The binder covers a patch on an anti-sigma factor antagonist from Nitrospira, made of a strand near the start of the chain and the side of a neighbouring helix. It is a nanobody and reaches this surface mainly with its CDR3 loop. Every structure here is computed, and every verdict on binding is drawn from those models rather than measured.

Target sequence: MLTVEASPDGTTLTFKPVGRFDGKIYQEFQDAYQRSAEPTSHYMVDFGRIDYIDSSGLGMLLKLRERAGGSKTRVHLANCSSEIKKILRIANFHSLFTVA

Starting nanobody: QVQLQESGGGLVQPGGSLRLSCAASGLTFDDYSMGWFRQAPGKEREFVAMINFVGGITDYADSVKGRFTISRDNGKNTVYLQMDSLKPEDTAVYYCAASKYVLNGRNLYNFFDSWGQGTQVTVSS

The two are predicted to dock like this:
Amino acid sequence: MLTVEASPDGTTLTFKPVGRFDGKIYQEFQDAYQRSAEPTSHYMVDFGRIDYIDSSGLGMLLKLRERAGGSKTRVHLANCSSEIKKILRIANFHSLFTVA
Amino acid sequence: QVQLQESGGGLVQPGGSLRLSCAASGLTFDDYSMGWFRQAPGKEREFVAMINFVGGITDYADSVKGRFTISRDNGKNTVYLQMDSLKPEDTAVYYCAASKYVLNGRNLYNFFDSWGQGTQVTVSS
């Protein structure tokens, strides 16, 4: 299950996946961000319901960043658990994304 | 394959009412968000109403709030649009649409992946 949320001003598109952020969700997640008519000003990925991420998951985030124009300020990773933050830090993703 | 069939359109006088139905097949209806869109001649298709499959959350275009009501019957795989206090500017082809996503917000037209053929609604004296 993937929730897609548009901000009231239309500048932010938020994706809210559930469970594992791995190769099984890959096609659903890619299809979702490709459906935006143009890259929005900002993307958010809400990890509040995510308990696992692997190399496929990290790759999906890199592809979203590429679609957003390659800026750290255009893709926000929100509600990350301490374990997810640790994985992101090891992969040096805090230099590529805004992490909360 | 998902199929959506609208019905209930027709000619009605200003101030009148119509109820549109959309029968869905080829999907697990309970797992789909449903929406109504409309398109007047020479205009772009516009959002009318949406109902999510999680929590029954609804949203409406400002131009129809208080006059139109979306509902769904999961036992019949059908979504409805009750249209009251109809105005000439409501004249359009009305389309039923389905999305596999939980949707929140407007301007999510691109996230509907299945569409019906449309039913004409004409509001005229």
């Amino acid at each position: 299950m993937l929730t897609v949320e548009a901000s009231p001003d239309g500048t932010t598109l938020t994706f809210k996946p559930v469970g594992r952020f791995d190769g099984k969700i890959y096609q659903e997640f890619q299809d979702a961000y490709q459906r935006s008519a143009e890259p929005t000003s900002h993307y958010m990925v809400d990890f509040g319901r995510i308990d696992y991420i692997d190399s496929s998951g990290l790759g999906m985030l890199l592809k979203l960043r590429e679609r957003a124009g390659g800026s750290k300020t255009r893709v926000h990773l929100a509600n990350c658990s301490s374990e997810i933050k640790k994985i992101l830090r090891i992969a040096n993703f805090h230099s590529l994304f805004t992490v909360a | 394959q998902v199929q959506l069939q609208e019905s209930g359109g027709g000619l009605v006088q200003p101030g009148g009412s119509l109820r549109l139905s959309c029968a869905a097949s080829g999907l697990t209806f309970d797992d789909y968000s449903m929406g109504w869109f409309r398109q007047a001649p020479g205009k772009e298709r516009e959002f009318v109403a949406m109902i999510n499959f999680v929590g029954g959350i609804t949203d409406y275009a400002d131009s129809v709030k208080g006059r139109f009501t979306i509902s769904r019957d999961n036992g019949k795989n059908t979504v409805y649009l009750q249209m009251d206090s109809l105005k000439p500017e409501d004249t359009a082809v009305y389309y039923c649409a389905a999305s596999k996503y939980v949707l929140n917000g407007r301007n999510l037209y691109n996230f509907f992946d299945s569409w019906g053929q449309g039913t004409q609604v004409t509001v005229s004296s």

Numbering runs sequentially along each chain, without an antibody scheme. Initially, binder Val102 and Asn104 pair backbone to backbone with target Leu2, Val4 and Ala6, while binder Tyr101 and Phe111 lie between that strand and the helix bearing target Ala32 and Arg35. Each step is compared with the working design, the best so far. Replacements are always in the binder, in CDR3 unless noted.

Are Leu108→Phe and Phe112→Met predicted to favour binding? Leu108 rests on target Ala6, and Phe112 grazes target Arg35. No, they are strongly unfavourable, and the starting design stays. The model cannot place the variant reliably. A ring may be too bulky beside Ala6, but the two effects cannot be separated.

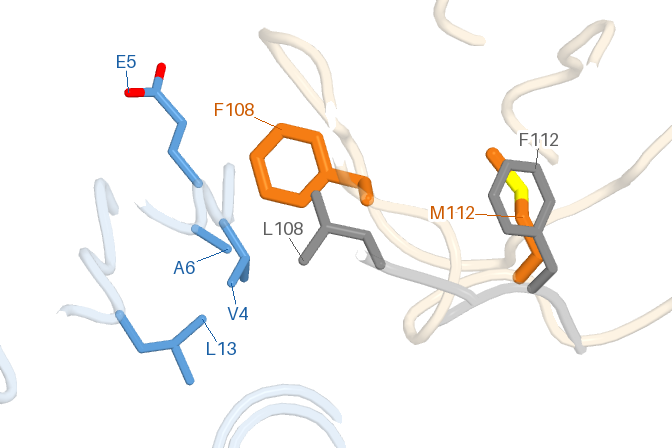
Leu108→Phe and Phe112→Met near target Val4, Ala6 and Leu13, with old side chains gray, new ones orange and target residues blue. These views use one predicted model apiece and draw its polar contacts as dashes; the discussion ignores those that don't recur across predictions.

What is the computed verdict on Leu103→Ile and Leu108→Lys? Leu103 brushes target Val4, and Leu108 sits against target Ala6. Much weaker binding, so both are dropped. No convincing complex forms, perhaps because lysine brings charge to a nonpolar contact.

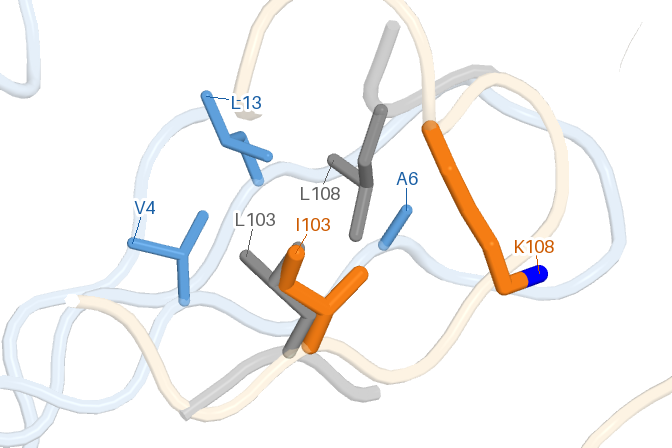
Leu103→Ile and Leu108→Lys overlaid on the earlier pose, near target Val4, Ala6 and Leu13.

Gain, loss or no change from Phe53→Trp, in CDR2, with Tyr101→Leu? Phe53 just reaches target Met1, while Tyr101 lies against target Leu2, Val4, Ala32 and Arg35. A large predicted loss, and neither is kept. The binding geometry becomes uncertain. Leucine may be too small to span strand and helix as tyrosine does.

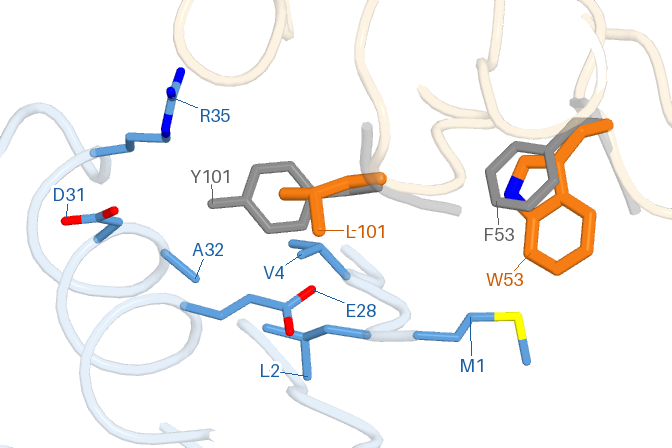
Phe53→Trp and Tyr101→Leu overlaid on the earlier pose, near target Met1, Leu2, Val4 and Ala32.

Would Tyr101→Leu with Asn110→Leu leave modelled binding unaffected? Tyr101 bridges strand and helix, and Asn110 lies against target Arg35 and hydrogen-bonds with it. No, binding would drop sharply, so the pair is discarded. With no dependable pose again, suspicion falls on the shared Leu101, though it is never tested alone.

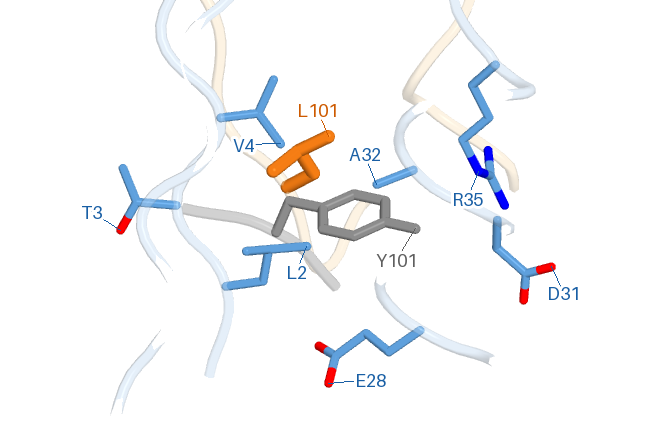
Tyr101→Leu overlaid on the earlier pose, near target Leu2, Val4, Ala32 and Arg35.

Could Phe53→Tyr in CDR2, Tyr101→Arg, Asn104→Glu and Arg106→Gln be favourable together? Phe53 and Arg106 skim target Met1 and Ala6 respectively, Tyr101 covers target Leu2 and Val4, and Asn104 hydrogen-bonds to target Glu5. No, the prediction is far worse, and all are set aside. No trustworthy interface emerges. Arg101 would approach nonpolar residues and Glu104 would face another acid, either of which could hurt.

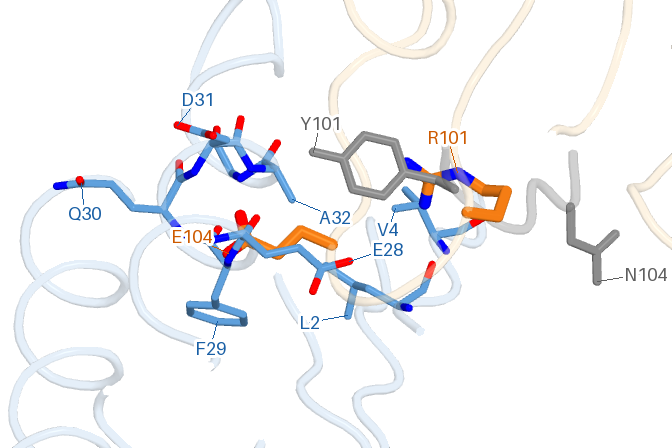
Tyr101→Arg and Asn104→Glu overlaid on the earlier pose, near target Leu2, Val4, Glu28 and Ala32.

How does the model judge Asn110→Arg with Phe112→Pro? Asn110 bonds with target Arg35, which Phe112 only brushes. Binding comes out much weaker, leaving the working design unchanged. The nanobody finds no clear position. Arginine could repel Arg35, and proline could distort the loop.

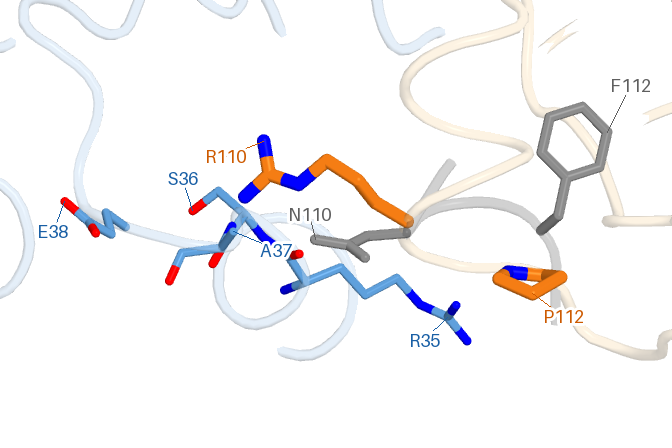
Asn110→Arg and Phe112→Pro overlaid on the earlier pose, near target Arg35, Ser36 and Ala37.

Do Lys100→Val and Asn110→Gln bring a gain, a loss or no change? Lys100 sits close to the like charge of target Arg35, Asn110's bonding partner. A large computed loss, and both are rejected. The complex is poorly defined. Removing a repulsion might seem helpful, but glutamine may overreach, or lysine may have another role.

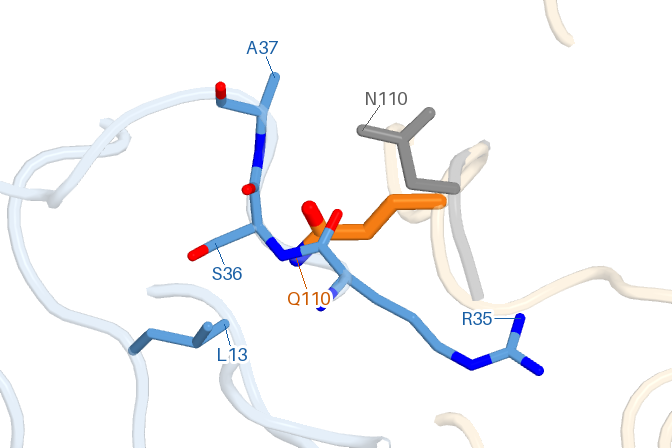
Asn110→Gln overlaid on the earlier pose, near target Arg35, Ser36 and Ala37.

Is predicted binding indifferent to Leu108→Ile and Phe112→Asn? The old residues meet target Ala6 and, faintly, Arg35. No, it falls steeply, and neither carries forward. No reliable pose remains, and such modest contacts do not explain why. These residues may help shape the loop.

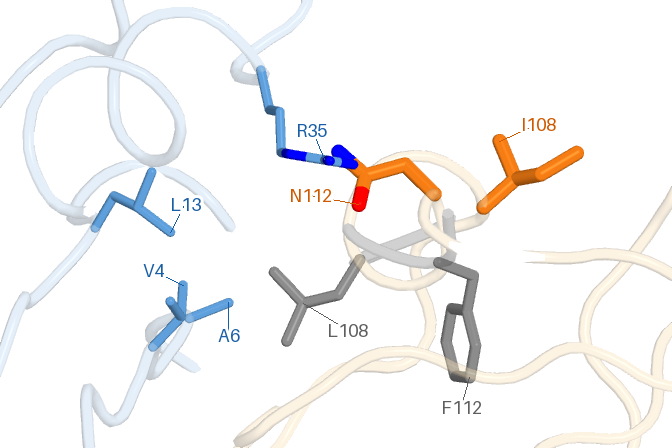
Leu108→Ile and Phe112→Asn overlaid on the earlier pose, near target Val4, Ala6 and Arg35.

Would Tyr101→Phe with Asp113→Pro be a favourable change? Tyr101 lies between strand and helix, and Asp113 forms a salt bridge with target Arg35. No, it is predicted to be very unfavourable and is abandoned. The model settles on no arrangement. The missing hydroxyl may matter, as may proline's constraint on the backbone.

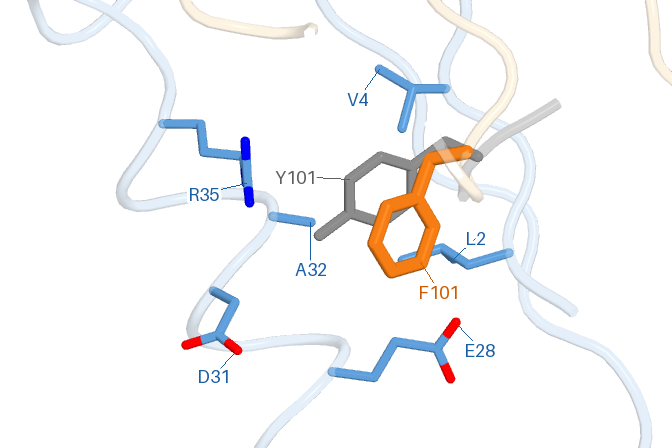
Tyr101→Phe overlaid on the earlier pose, near target Leu2, Val4, Asp31 and Ala32.

What is the verdict on Asn104→Thr and Phe111→Leu? Asn104 pairs with the target strand and bonds to its Glu5, while Phe111 touches target Val4, Leu13, Ala32 and Arg35. Far weaker modelled binding, so the starting design stands. Placement is again doubtful, possibly because leucine underfills the ring's space.

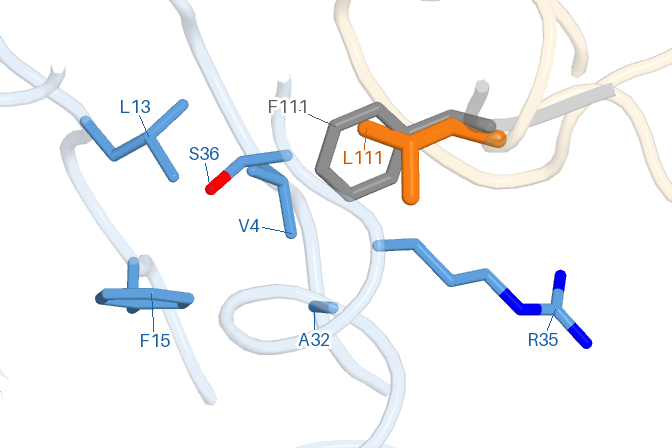
Phe111→Leu near target Val4, Leu13, Phe15, Ala32 and Arg35.

Gain, loss or no change from Val102→Ser and Asn104→Lys? Both positions pair with the target strand, with Val102 also touching target Met1 and Thr3, and Asn104 bonding to target Glu5. A predicted gain, and this becomes the working design. The backbone pairing survives. Ser102 gives up Met1 but hydrogen-bonds to Thr3. Lys104 loses the hydrogen bond to Glu5 yet still lies against it, near target Lys16. Attraction to Glu5 may outweigh that like charge, though either replacement could be responsible.

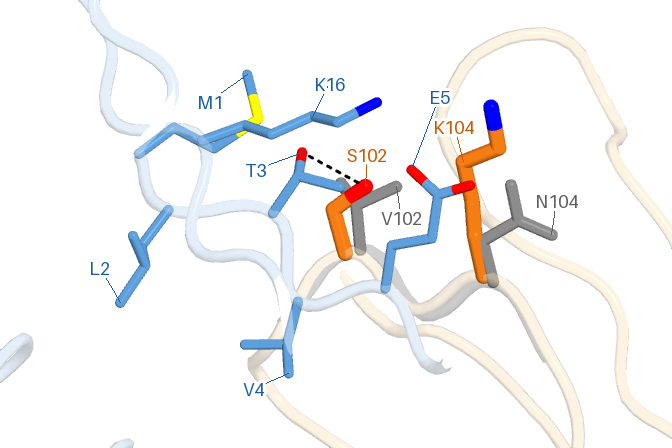
Val102→Ser and Asn104→Lys near target Met1, Thr3, Glu5 and Lys16.

Is it true that Lys104→Asn with Tyr109→Glu would make no difference? Lys104 rests on target Glu5, and Tyr109 has no steady target contact. No, computed binding would drop greatly, so Lys104 and Tyr109 stay. The pose becomes unreliable. Asparagine served in the starting design, so any cost of restoring it probably depends on its neighbours.

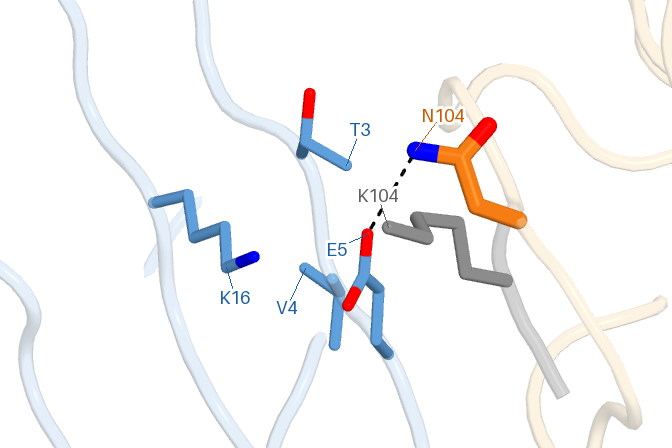
Lys104→Asn near target Thr3, Val4, Glu5 and Lys16.

Are Asp31→Lys, in the binder's CDR1, and Phe111→Tyr favourable? Binder Asp31 makes no lasting contact, while Phe111 touches target Val4, Leu13, Ala32 and Arg35. Yes, the prediction improves, and both are kept. Tyr111 loses Leu13, retains the other contacts and hydrogen-bonds to the backbone of Ala32. Lys31 remains out of contact. A ring anchored by its hydroxyl is the likelier explanation, although a longer-range charge effect is possible.

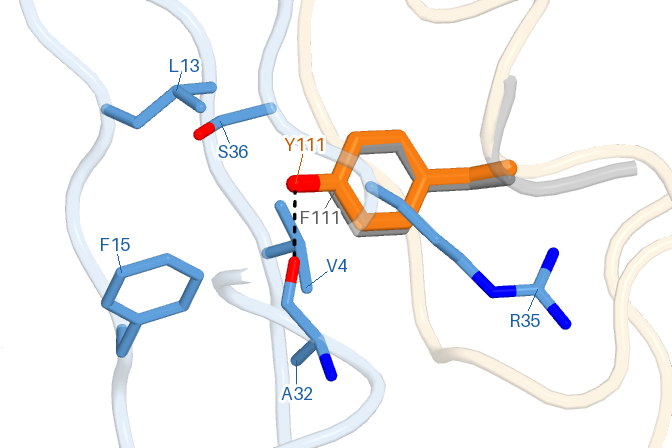
Phe111→Tyr near target Val4, Leu13, Ala32, Arg35 and Ser36.

What does the model make of Ser102→Val, Tyr109→Glu, Phe112→Tyr and Asp113→Ser? Ser102 bonds to target Thr3, Tyr109 has no stable partner, Phe112 grazes target Arg35, and Asp113 forms a salt bridge with it. Stronger predicted binding, and all four join the working design. Val102 trades the Thr3 hydrogen bond for renewed contact with target Met1. Glu109 makes no steady contact, while Tyr112 and Ser113 only brush Arg35.

Elsewhere, binder Tyr111 gains a hydrogen bond to the backbone of target Ser36. Binder Lys100 and Tyr101 move away from Arg35, and binder Val54 leaves Met1. The loop may sit better overall, but no single replacement earns the credit. Here the Asp113 salt bridge is dispensable, and Glu109 is tolerated despite its part in an earlier loss.

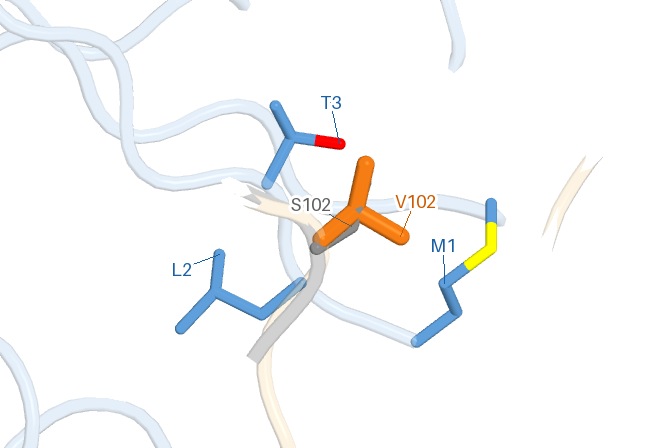
Ser102→Val near target Met1, Leu2 and Thr3.

Is there a gain, a loss or no change from Val102→His and Lys104→Asn? Both pair with the target strand, Val102 covering its Met1 and Thr3, and Lys104 its Thr3 and Glu5. A large predicted loss, so neither is adopted. His102 hydrogen-bonds to Thr3 but loses Met1 and the backbone bond to target Leu2. Asn104 bonds to Glu5 but leaves Thr3. Serine also lacked the Met1 contact, so the shortened backbone pairing and the lost positive charge are likelier causes.

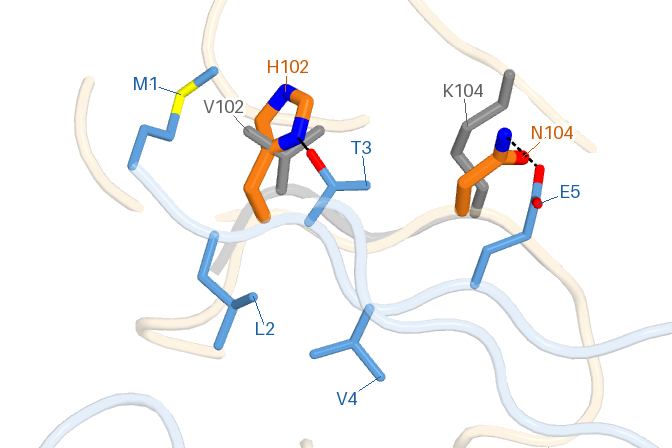
Val102→His and Lys104→Asn near target Met1, Leu2, Thr3 and Glu5.

Would Tyr101→His, Asn110→Thr, Tyr111→Thr and Tyr112→Trp leave binding as it is? By now Tyr101 hydrogen-bonds to target Asp31 and the backbone of target Glu28 and Ala32. Tyr111 bonds to the backbone of target Ala32 and Ser36, Asn110 bonds with target Arg35, and Tyr112 skims it. No, modelled binding would plunge, and the set is dropped. No credible complex results, plausibly because both anchoring tyrosines shrink at once.

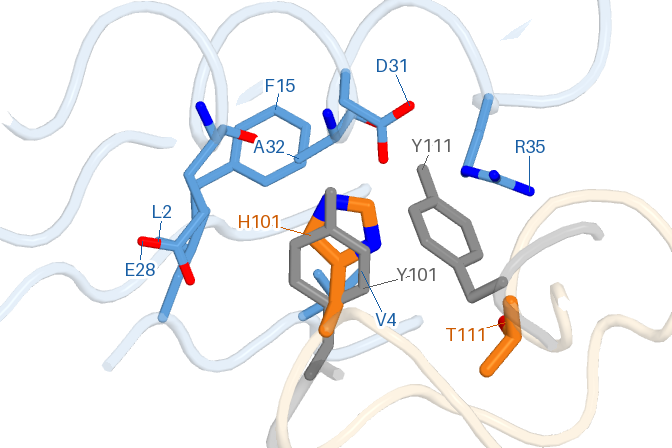
Tyr101→His and Tyr111→Thr overlaid on the earlier pose, near target Val4, Asp31, Ala32 and Arg35.

Do Tyr101→Met, Leu103→Phe, Lys104→Gly and Arg106→Lys favour binding? Tyr101 ties strand to helix, Lys104 lies along target Thr3 and Glu5, and Leu103 and Arg106 lightly touch target Val4 and Ala6. No, the prediction is much worse, and the working design remains. The model cannot dock the variant with confidence. Methionine lacks the ring and hydroxyl, and glycine may loosen the strand pairing.

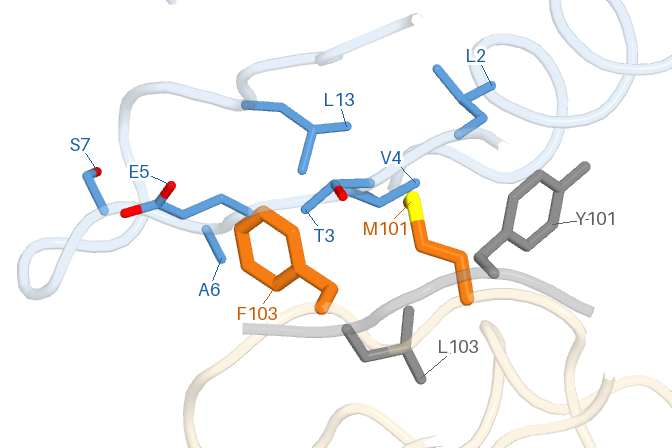
Tyr101→Met and Leu103→Phe overlaid on the earlier pose, near target Leu2, Val4 and Ala6.

The best design carries Asp31→Lys, Asn104→Lys, Tyr109→Glu, Phe111→Tyr, Phe112→Tyr and Asp113→Ser. Its interface is modelled with confidence, and its predicted binding is far better than at the start.

Final nanobody: QVQLQESGGGLVQPGGSLRLSCAASGLTFDKYSMGWFRQAPGKEREFVAMINFVGGITDYADSVKGRFTISRDNGKNTVYLQMDSLKPEDTAVYYCAASKYVLKGRNLENYYSSWGQGTQVTVSS

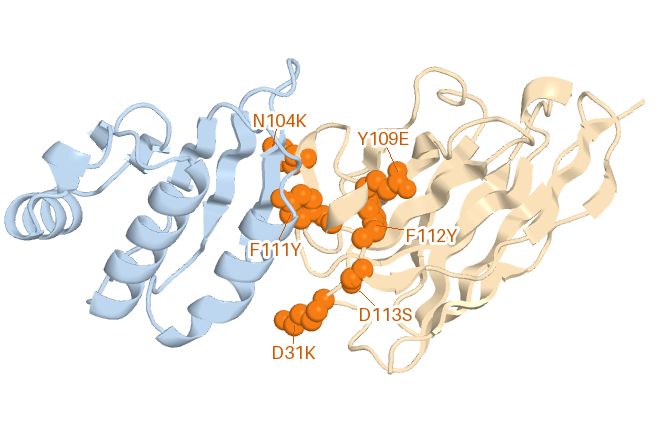
The whole final complex, with the target pale blue, the binder pale orange and side chains that differ from the start as orange spheres.

The predictions favour a CDR3 that pairs with the backbone of target Leu2, Val4 and Ala6. That stretch suits a compact valine or serine at binder position 102 and lysine at 104, beside target Glu5. Tyrosines at binder positions 101 and 111 cover target Val4 and Ala32 and add hydrogen bonds along the helix. Around them, binder Lys100 forms a salt bridge with target Asp31, binder Asn110 bonds with target Arg35, and binder Leu108 and Phe53 rest on target Ala6 and Met1.

The models argue against replacing Tyr101, Leu108 or Asn110, shrinking the ring at 111, putting histidine at 102, or introducing proline at 112 or 113. Each was tried only alongside other replacements, so these are cautions rather than isolated effects.